# Mutations in an antibody Fv directed at a bacterial plasmid stabilization protein

The starting design was an antibody Fv with no well-defined modelled position on its target, a bacterial plasmid stabilization protein.

Target sequence: MITLLAKAERDLRRIGPGPQRGRILAGLRDLDAGSDNLDTKALVGSAPWLRLRVGDYRVLYRDTDSAAGVVHVITRIVHRRELDRAVTTLPEG

Starting design: VH: EVQLLESGGGLVQPGGSLRLTCATSGFTSSGTVMSWVRQAPGKGLEWVSSYRQSSGSTYYADSVKGRFTISRDNSKSTLSLHMNSLRAEDSALYFCAKLDSGPKKNSFKASWGQGTLVTVSS VL: DIQMTQSPSTLSASVGDRVTITCRASQSVRTLLAWYQQKPGKAPKLLIYTARNLQSGVPSRFSGSGSGTEFTLTISSLQPDDFATYYCQHLSSFPPTFGQGTKVEIK

The two are predicted to dock like this:
Amino acid sequence: MITLLAKAERDLRRIGPGPQRGRILAGLRDLDAGSDNLDTKALVGSAPWLRLRVGDYRVLYRDTDSAAGVVHVITRIVHRRELDRAVTTLPEG
Amino acid sequence: EVQLLESGGGLVQPGGSLRLTCATSGFTSSGTVMSWVRQAPGKGLEWVSSYRQSSGSTYYADSVKGRFTISRDNSKSTLSLHMNSLRAEDSALYFCAKLDSGPKKNSFKASWGQGTLVTVSS
Amino acid sequence: DIQMTQSPSTLSASVGDRVTITCRASQSVRTLLAWYQQKPGKAPKLLIYTARNLQSGVPSRFSGSGSGTEFTLTISSLQPDDFATYYCQHLSSFPPTFGQGTKVEIK
């Protein structure tokens, strides 16, 4: 299950309609389905945060429990050149 | 196609016990949560209990804690609700519900059985 | 515990009407909210998951919106098959409570 925080929703709108947003949405769907073929990685020094790679973009997220199962909480969707800056703004913990 | 089949409902006296069983077919993953939800006649839906497949953790509404026990038998694909110390306010149609992220894309599902009726009366 | 309050409790409408049902949470549930349809004598049927996502096989006249504490279910053009009771449920935490329901009946 996927939930996008307000910043992530704004990030998607900023990317705008097109092939890149289509690929990002497909990656989020694959993450929700628990696909084994995703390029996911823990962010070193920023536990519990993770990133999903989709082309030149990075989806920053963490996993939480809910009454419906594991929820992937998406906080940011940024271009790789913005990754280091975006990571400094992630909530602690 | 996922199908849920409840059984074990009936008429019991206050203080009595019943065991409800739900046959759960179809895909079950570590992300699955199975629940009992009840509906008293003419009333709304009330969550009763859940079982989390990933951890085996169990959860209960305050109104049933200490009296009801949920359990899962993965080898038989069944979910059970053992109900003890039954009260008149426990009278309801009891549904089994299953929330899945399935193995295919766009496969989030919420499946419900038909319900089994529990009547607690003198 | 998170309380879910639906409004209205009962709604009378005609075929073709646009129907809006609201659900308010006592604290944020993010987008972890589901909408169900229930007809008399039947099990609930999932319409919308995670506030906005239409379940497979559900007609496109149904839509959901909202996040945080306020959510809506909209039927753009009411059909005879849509006369039913509708429930919201949050899935943010345990207990995953339901709203009290909204009965949509023929005017």
């Amino acid at each position: 299950m996927i939930t996008l925080l307000a910043k992530a929703e704004r990030d998607l709108r900023r990317i705008g309609p097109g092939p890149q947003r289509g690929r990002i949405l497909a990656g989020l769907r694959d993450l929700d389905a628990g696909s084994d073929n995703l390029d996911t990685k823990a962010l070193v020094g920023s536990a519990p945060w993770l990133r999903l790679r989709v082309g030149d973009y990075r989806v920053l997220y963490r996993d939480t429990d809910s009454a419906a199962g594991v929820v992937h909480v998406i906080t940011r969707i940024v271009h790789r050149r913005e990754l280091d800056r975006a990571v400094t703004t992630l909530p602690e913990g | 196609e996922v199908q849920l089949l409840e059984s074990g409902g009936g008429l019991v006296q206050p203080g009595g016990s019943l065991r409800l069983t739900c046959a759960t077919s179809g895909f079950t993953s570590s992300g699955t949560v199975m629940s009992w939800v009840r509906q008293a006649p003419g009333k709304g839906l009330e969550w009763v209990s859940s079982y989390r497949q990933s951890s085996g953790s169990t959860y209960y509404a305050d109104s049933v804690k200490g009296r009801f026990t949920i359990s899962r038998d993965n080898s038989k694909s069944t979910l059970s609700l053992h109900m003890n110390s039954l009260r008149a306010e426990d009278s309801a149609l009891y549904f089994c519900a299953k929330l899945d992220s399935g193995p295919k894309k766009n496969s989030f599902k919420a499946s419900w059985g038909q319900g089994t009726l529990v009547t607690v009366s003198s | 515990d998170i309380q879910m309050t639906q409004s209205p409790s009962t709604l009378s409408a005609s075929v073709g009407d646009r129907v809006t049902i609201t659900c308010r949470a006592s604290q944020s549930v993010r987008t972890l909210l589901a909408w169900y349809q229930q007809k008399p004598g039947k099990a609930p049927k999932l319409l919308i998951y995670t506030a906005r996502n239409l379940q497979s096989g559900v007609p496109s006249r149904f839509s959901g919106s909202g996040s945080g504490t306020e959510f809506t279910l909209t039927i753009s053009s009411l059909q005879p098959d849509d006369f039913a009771t509708y429930y919201c449920q949050h899935l943010s935490s345990f207990p995953p409570t339901f709203g009290q329901g909204t009965k949509v009946e023929i005017k």

All structures and effects on binding were computed, not measured. Numbering is sequential along each chain, and binder residues are marked VH or VL. Each variant was built on and compared with the best design so far, called the reference.

## VL L91F

Predicted affinity with VL L91F showed no departure from the reference. An aromatic ring replaced leucine in CDR-L3, but the Fv remained without a reliable pose.

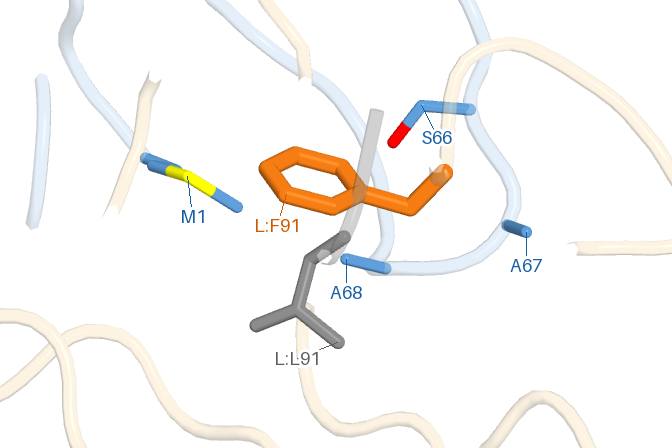
VL L91F with target M1 and S66–A68, showing the old side chain in gray, the new one in orange and target residues in blue. In every panel, a dashed line is a polar contact in that particular model; the text goes by what most predictions agree on, which may be fewer bonds.

## VL R30Y

With VL R30Y, predicted affinity was neither gained nor lost. Trading a positive charge in CDR-L1 for tyrosine left the placement uncertain.

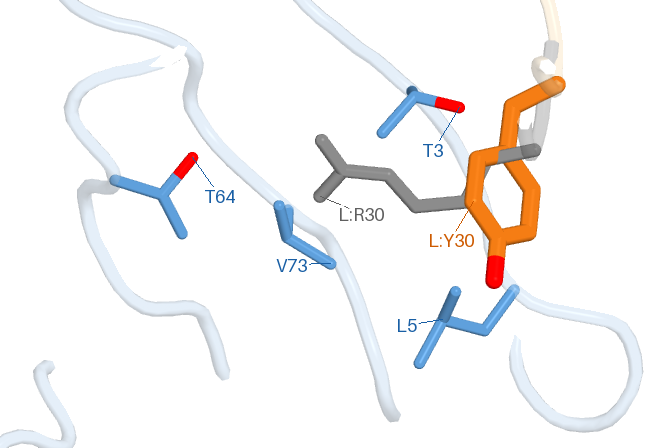
VL R30Y with target T3, L5, T64 and V73.

## VH N106Y + VH F108Y + VL T50E + VL L91W

This variant looked like neither a better nor a worse binder in the model. Tyrosines in CDR-H3, glutamate in CDR-L2 and tryptophan in CDR-L3 produced no defined interface.

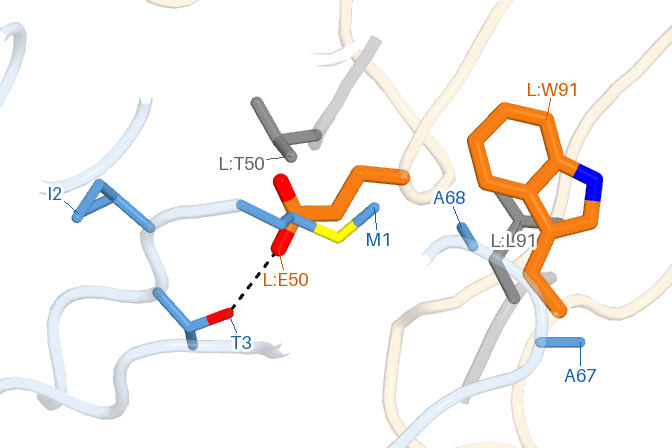
VL L91W and VL T50E with target M1–T3, A67 and A68.

## VL R30S

Computed affinity with VL R30S stayed near the reference. Like tyrosine, a small polar residue at this position failed to settle the pose.

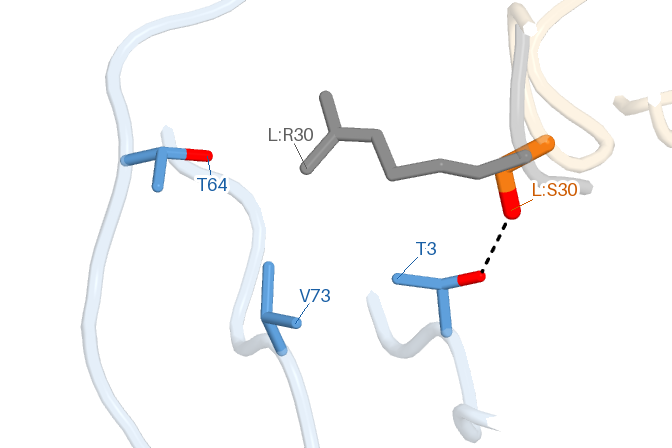
VL R30S with target T3, T64 and V73.

## VL T50L

VL T50L brought no real gain or loss of predicted affinity. CDR-L2 became more hydrophobic, but no contacts could be assigned.

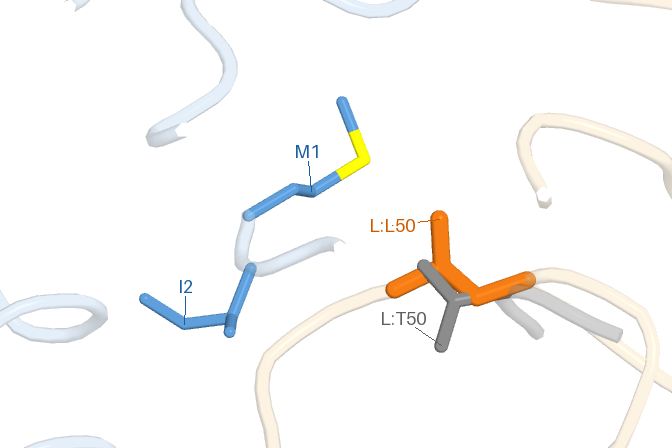
VL T50L with target M1 and I2.

## VH V33G + VH N106D + VL L32A

This variant looked like a worse binder in the model. It trimmed hydrophobic side chains in CDR-H1 and CDR-L1 and added an acid to CDR-H3. With no dependable pose, contacts could not explain the decline.

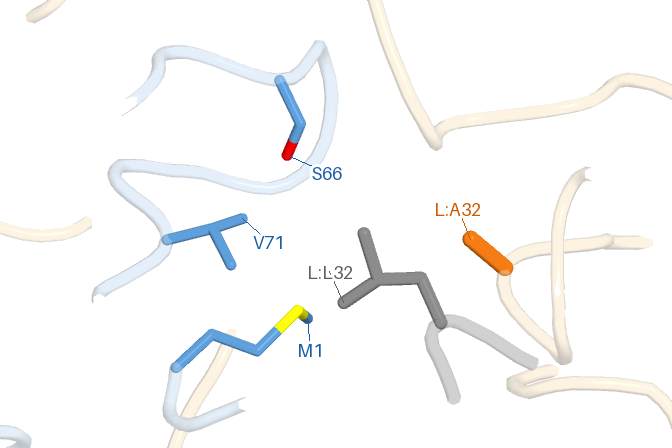
VL L32A with target M1, S66 and V71.

## VH L99P + VL Y49L + VL S93F

Predicted affinity declined with this combination. Proline entered CDR-H3, a framework tyrosine became leucine, and CDR-L3 gained a ring. The pose stayed unresolved, as did the cause.

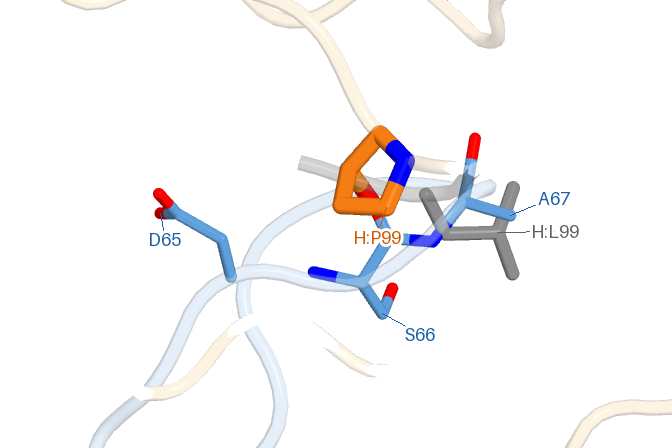
VH L99P with target D65–A67, with the old binder laid onto the new pose.

## VH L99Y + VH K105V + VL S92V + VL P96I

These mutations together cost predicted affinity. They made CDR-H3 and CDR-L3 bulkier or less polar at several positions, without yielding an interface that could explain the loss.

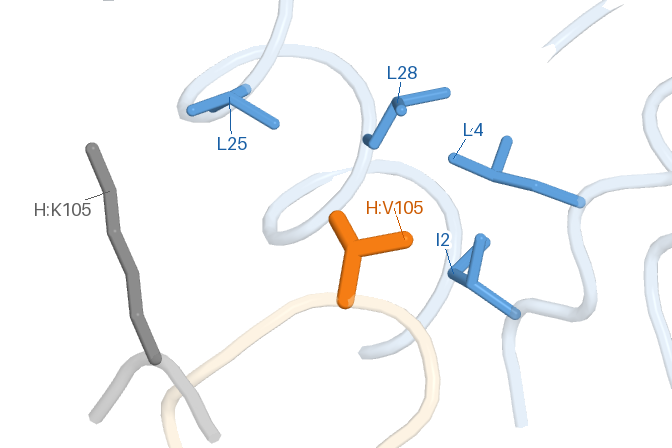
VH K105V with target I2, L4, L25 and L28, with the old binder laid onto the new pose.

## VH S101T + VL T31R + VL Y49G + VL L91F

This variant looked about as good a binder as the reference in the model. Its changes, which included a new CDR-L1 charge and removal of a framework ring, again gave no trustworthy placement.

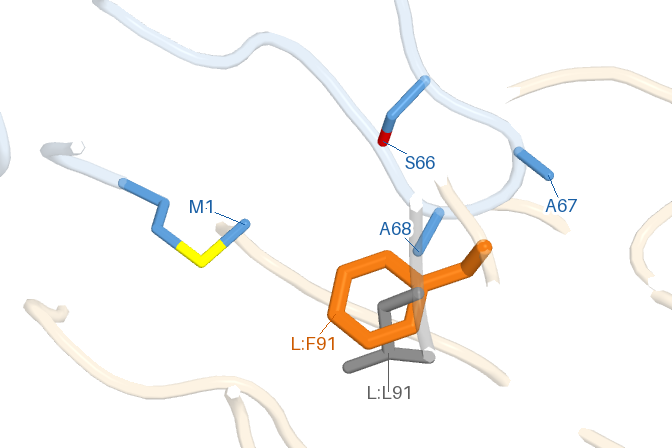
VL L91F with target M1 and S66–A68.

## VH K105Y

Predicted affinity with VH K105Y improved on the reference, and a defined pose emerged. The CDR-H3 tyrosine lay against target I2, L4, L12 and L25. This hydrophobic patch probably suited a broad ring better than a charged lysine. The earlier valine had not secured a pose, although other mutations accompanied it. VH K105Y was carried forward.

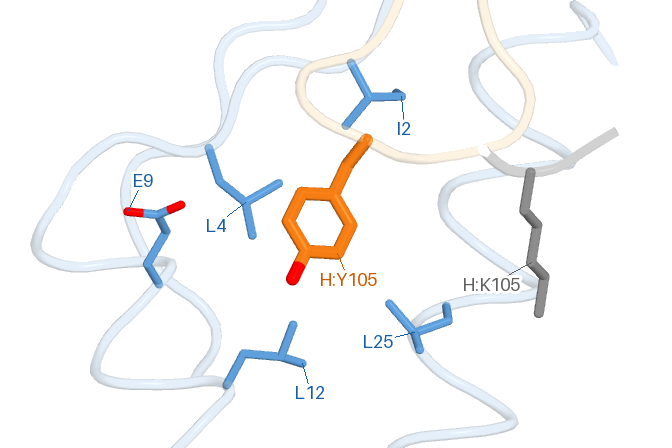
VH K105Y with target I2, L4, E9, L12 and L25, with the old binder laid onto the new pose.

## VH G31R + VL R30Y + VL T31I

These mutations brought a large gain in predicted affinity, and the variant became the reference. In CDR-H1, VH G31 had only grazed target A68 and G69, whereas arginine formed a salt bridge with target D32. VL Y30 gave up the arginine's hydrogen bond to target T64, formed one with R62, and rested on L5 and V73. VL I31 met target T3 and L5, where threonine had made no lasting contact.

Elsewhere, VH Y59 engaged target D65 and VH V33 shifted from target A68 to A67. VH L99 lost target A68, and VH S101 lost its hydrogen bond to target D32.

Charge pairing and added hydrophobic contact plausibly both helped, but their shares could not be separated. VL R30Y alone had been neutral in the starting design, so any benefit probably depended on the other mutations.

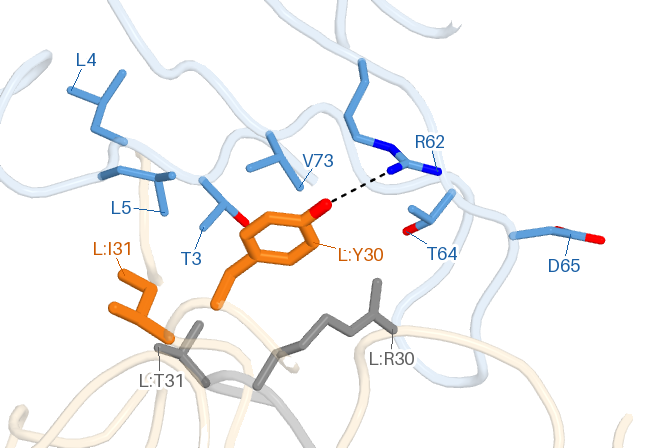
VL R30Y and VL T31I with target T3–L5, R62, T64, D65 and V73.

## VL S93G

The VL S93G variant looked neither better nor worse as a predicted binder. Serine had only skimmed target D65 and S66, and glycine remained similarly marginal, also brushing T64. The side chain apparently contributed little.

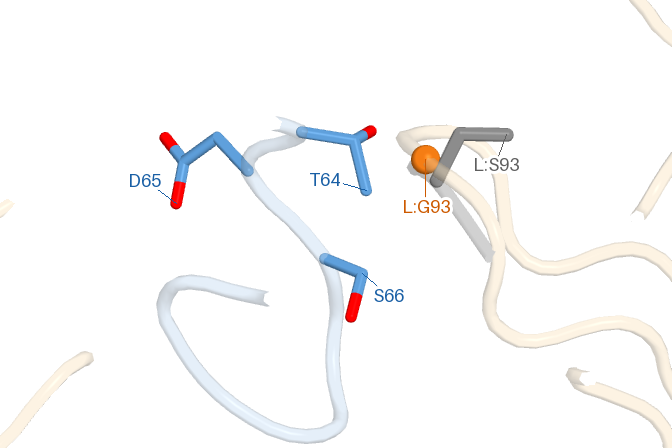
VL S93G with target T64–S66.

## VL P96I

Computed affinity fell with VL P96I. Both residues touched target A67, and VL L91 gained packing and a backbone hydrogen bond there. However, VH Y59 lost its packing against target D65, VL L32 left target T3, and VL S92 lost its backbone hydrogen bond to target T64. Proline may have held CDR-L3 in a shape that supported these contacts.

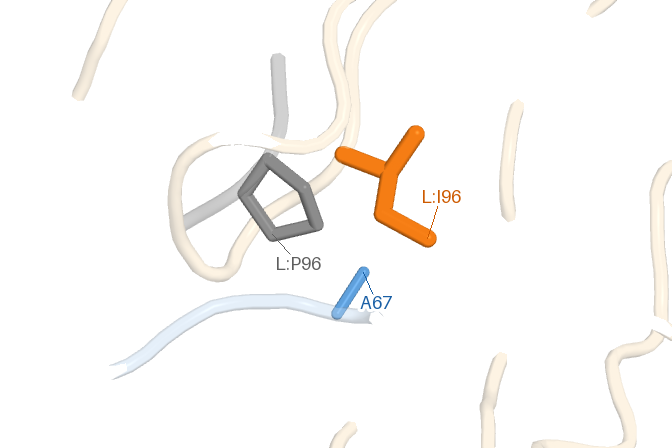
VL P96I with target A67.

## VH V33L

VH V33L lowered predicted affinity. Leucine kept valine's contact with target A67, and VL L91 gained contacts there. Packing was lost between VL L32 and target T3, and between target D65 and both VH Y59 and VL F94. The longer side chain may have nudged the target loop out of its best fit.

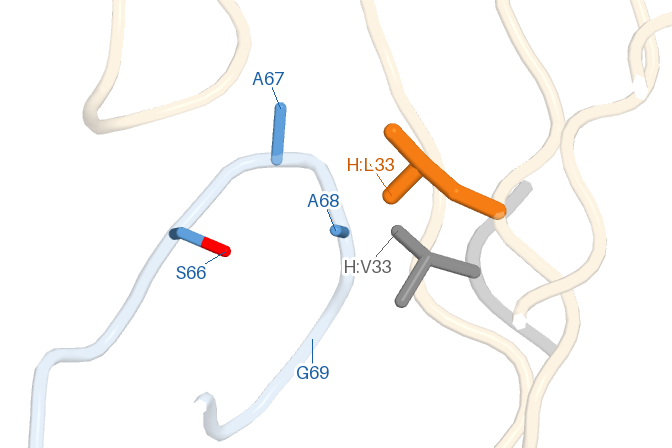
VH V33L with target S66–G69.

## VL L91E

The VL L91E variant looked like a much worse binder in the model. The backbone hydrogen bond to target S66 survived, and VH Y59 lost its packing against target D65 while a few contacts formed elsewhere. These shifts hardly explained so large a drop. A likely cause was a carboxylate buried without a charge partner beside target A67 and A68.

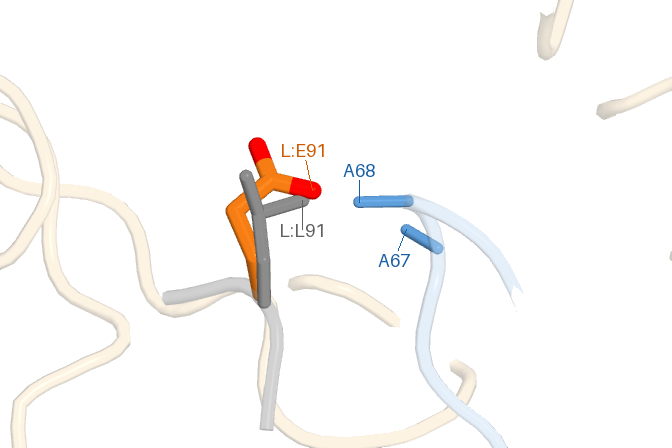
VL L91E with target A67 and A68.

## VH S101N + VL L91F + VL S92L + VL S93D

Predicted affinity improved with this combination, which became the reference. VH N101 retained serine's contact with target M1 and added a hydrogen bond to the A68 backbone. VL F91 kept the backbone hydrogen bond to target S66 and now covered A67 and A68, whose small nonpolar side chains plausibly left room for a ring.

VL L92 preserved the backbone hydrogen bond to target T64, and VL D93 stayed peripheral. VH L99 regained target A68, while VL Y30 added packing against target W49 and R62. No mutation could be credited alone, and VL L91F by itself had been neutral before a pose was established.

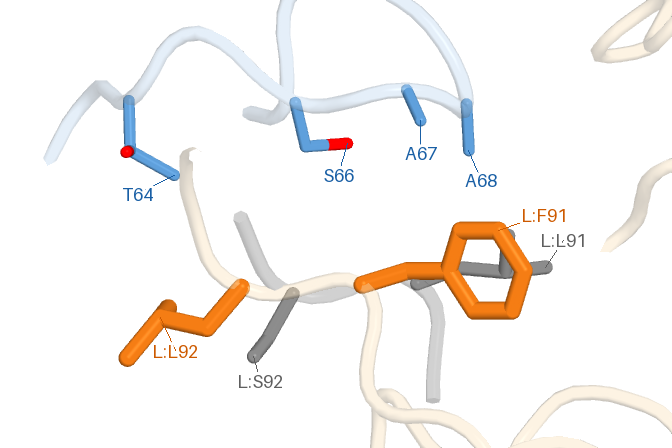
VL L91F and VL S92L with target T64 and S66–A68.

## VH R31T + VH V33L + VH N106T

This combination caused a large loss of predicted affinity, and the Fv adopted a different pose. VH T31 met target R14 in place of the salt bridge to D32. VH position 33 left target A67 and only brushed P17–P19. VH N106 had hydrogen-bonded to the backbone of target I2 and L4 and lain against T3, whereas threonine touched L25. Losing these polar anchors probably contributed, although VH V33L had already been unfavorable alone.

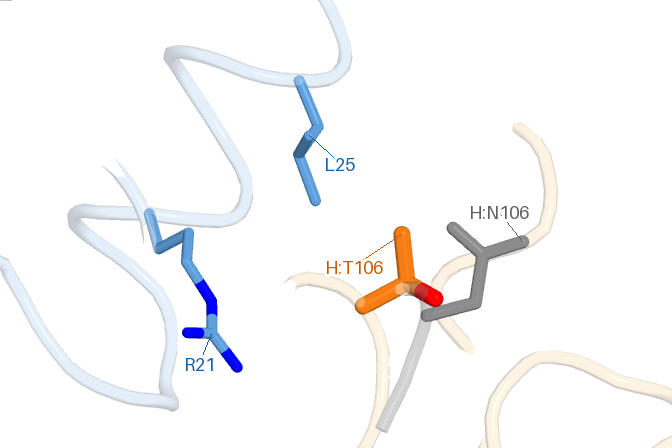
VH N106T with target R21 and L25, with the old binder laid onto the new pose.

## VH V33Y + VH S35L + VL P96R

This variant looked like a far worse binder in the model and had no reliable pose. VH V33 and VL P96 had sat against target A67, with VH S35 just within reach. Enlarging all of them, and adding a charge, probably overfilled the space around that alanine.

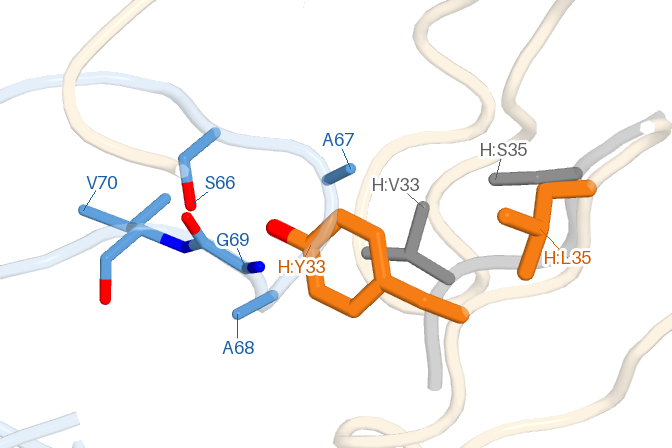
VH V33Y and VH S35L with target S66–G69, with the variant laid onto the earlier design's pose.

## Final design and target preferences

The best design carried VH G31R + S101N + K105Y and VL R30Y + T31I + L91F + S92L + S93D. It had a well-defined modelled interface and was predicted to bind far better than the start.

Final design: VH: EVQLLESGGGLVQPGGSLRLTCATSGFTSSRTVMSWVRQAPGKGLEWVSSYRQSSGSTYYADSVKGRFTISRDNSKSTLSLHMNSLRAEDSALYFCAKLDNGPKYNSFKASWGQGTLVTVSS VL: DIQMTQSPSTLSASVGDRVTITCRASQSVYILLAWYQQKPGKAPKLLIYTARNLQSGVPSRFSGSGSGTEFTLTISSLQPDDFATYYCQHFLDFPPTFGQGTKVEIK

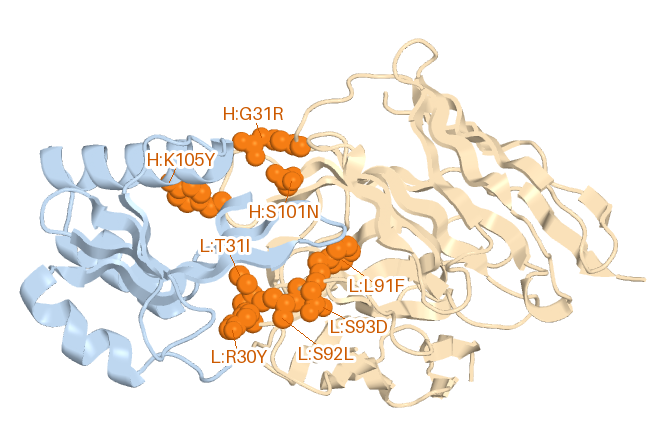
The whole final complex, with the target in pale blue, the binder in pale orange and side chains that differ from the start as orange spheres.

The predictions favored tyrosine at VH 105 against target I2, L4 and L25, with VH N106 bonding to the adjacent target strand's backbone. On the target's sheet, they favored VL Y30 against L5, W49, R62 and V73, and aliphatic VL I31 and L32 against T3. Arginines suited the acidic sites: VH R31 paired with target D32, VH R52 with target D65, and VL R52 with target E9, though none was tested alone.

Around target A67 and A68, the favored arrangement was a snug nonpolar enclosure of compact VH V33 and VL P96 alongside VL F91, VH L99 and VH F108. Hydrogen bonds from VH N101, VH Y59 and the CDR-L3 backbone supported it, while VL 93 tolerated change. The predictions argued against an acid at VL 91, added bulk at VH 33 or VL 96, and giving up the polar anchors at VH 31 and VH 106 together.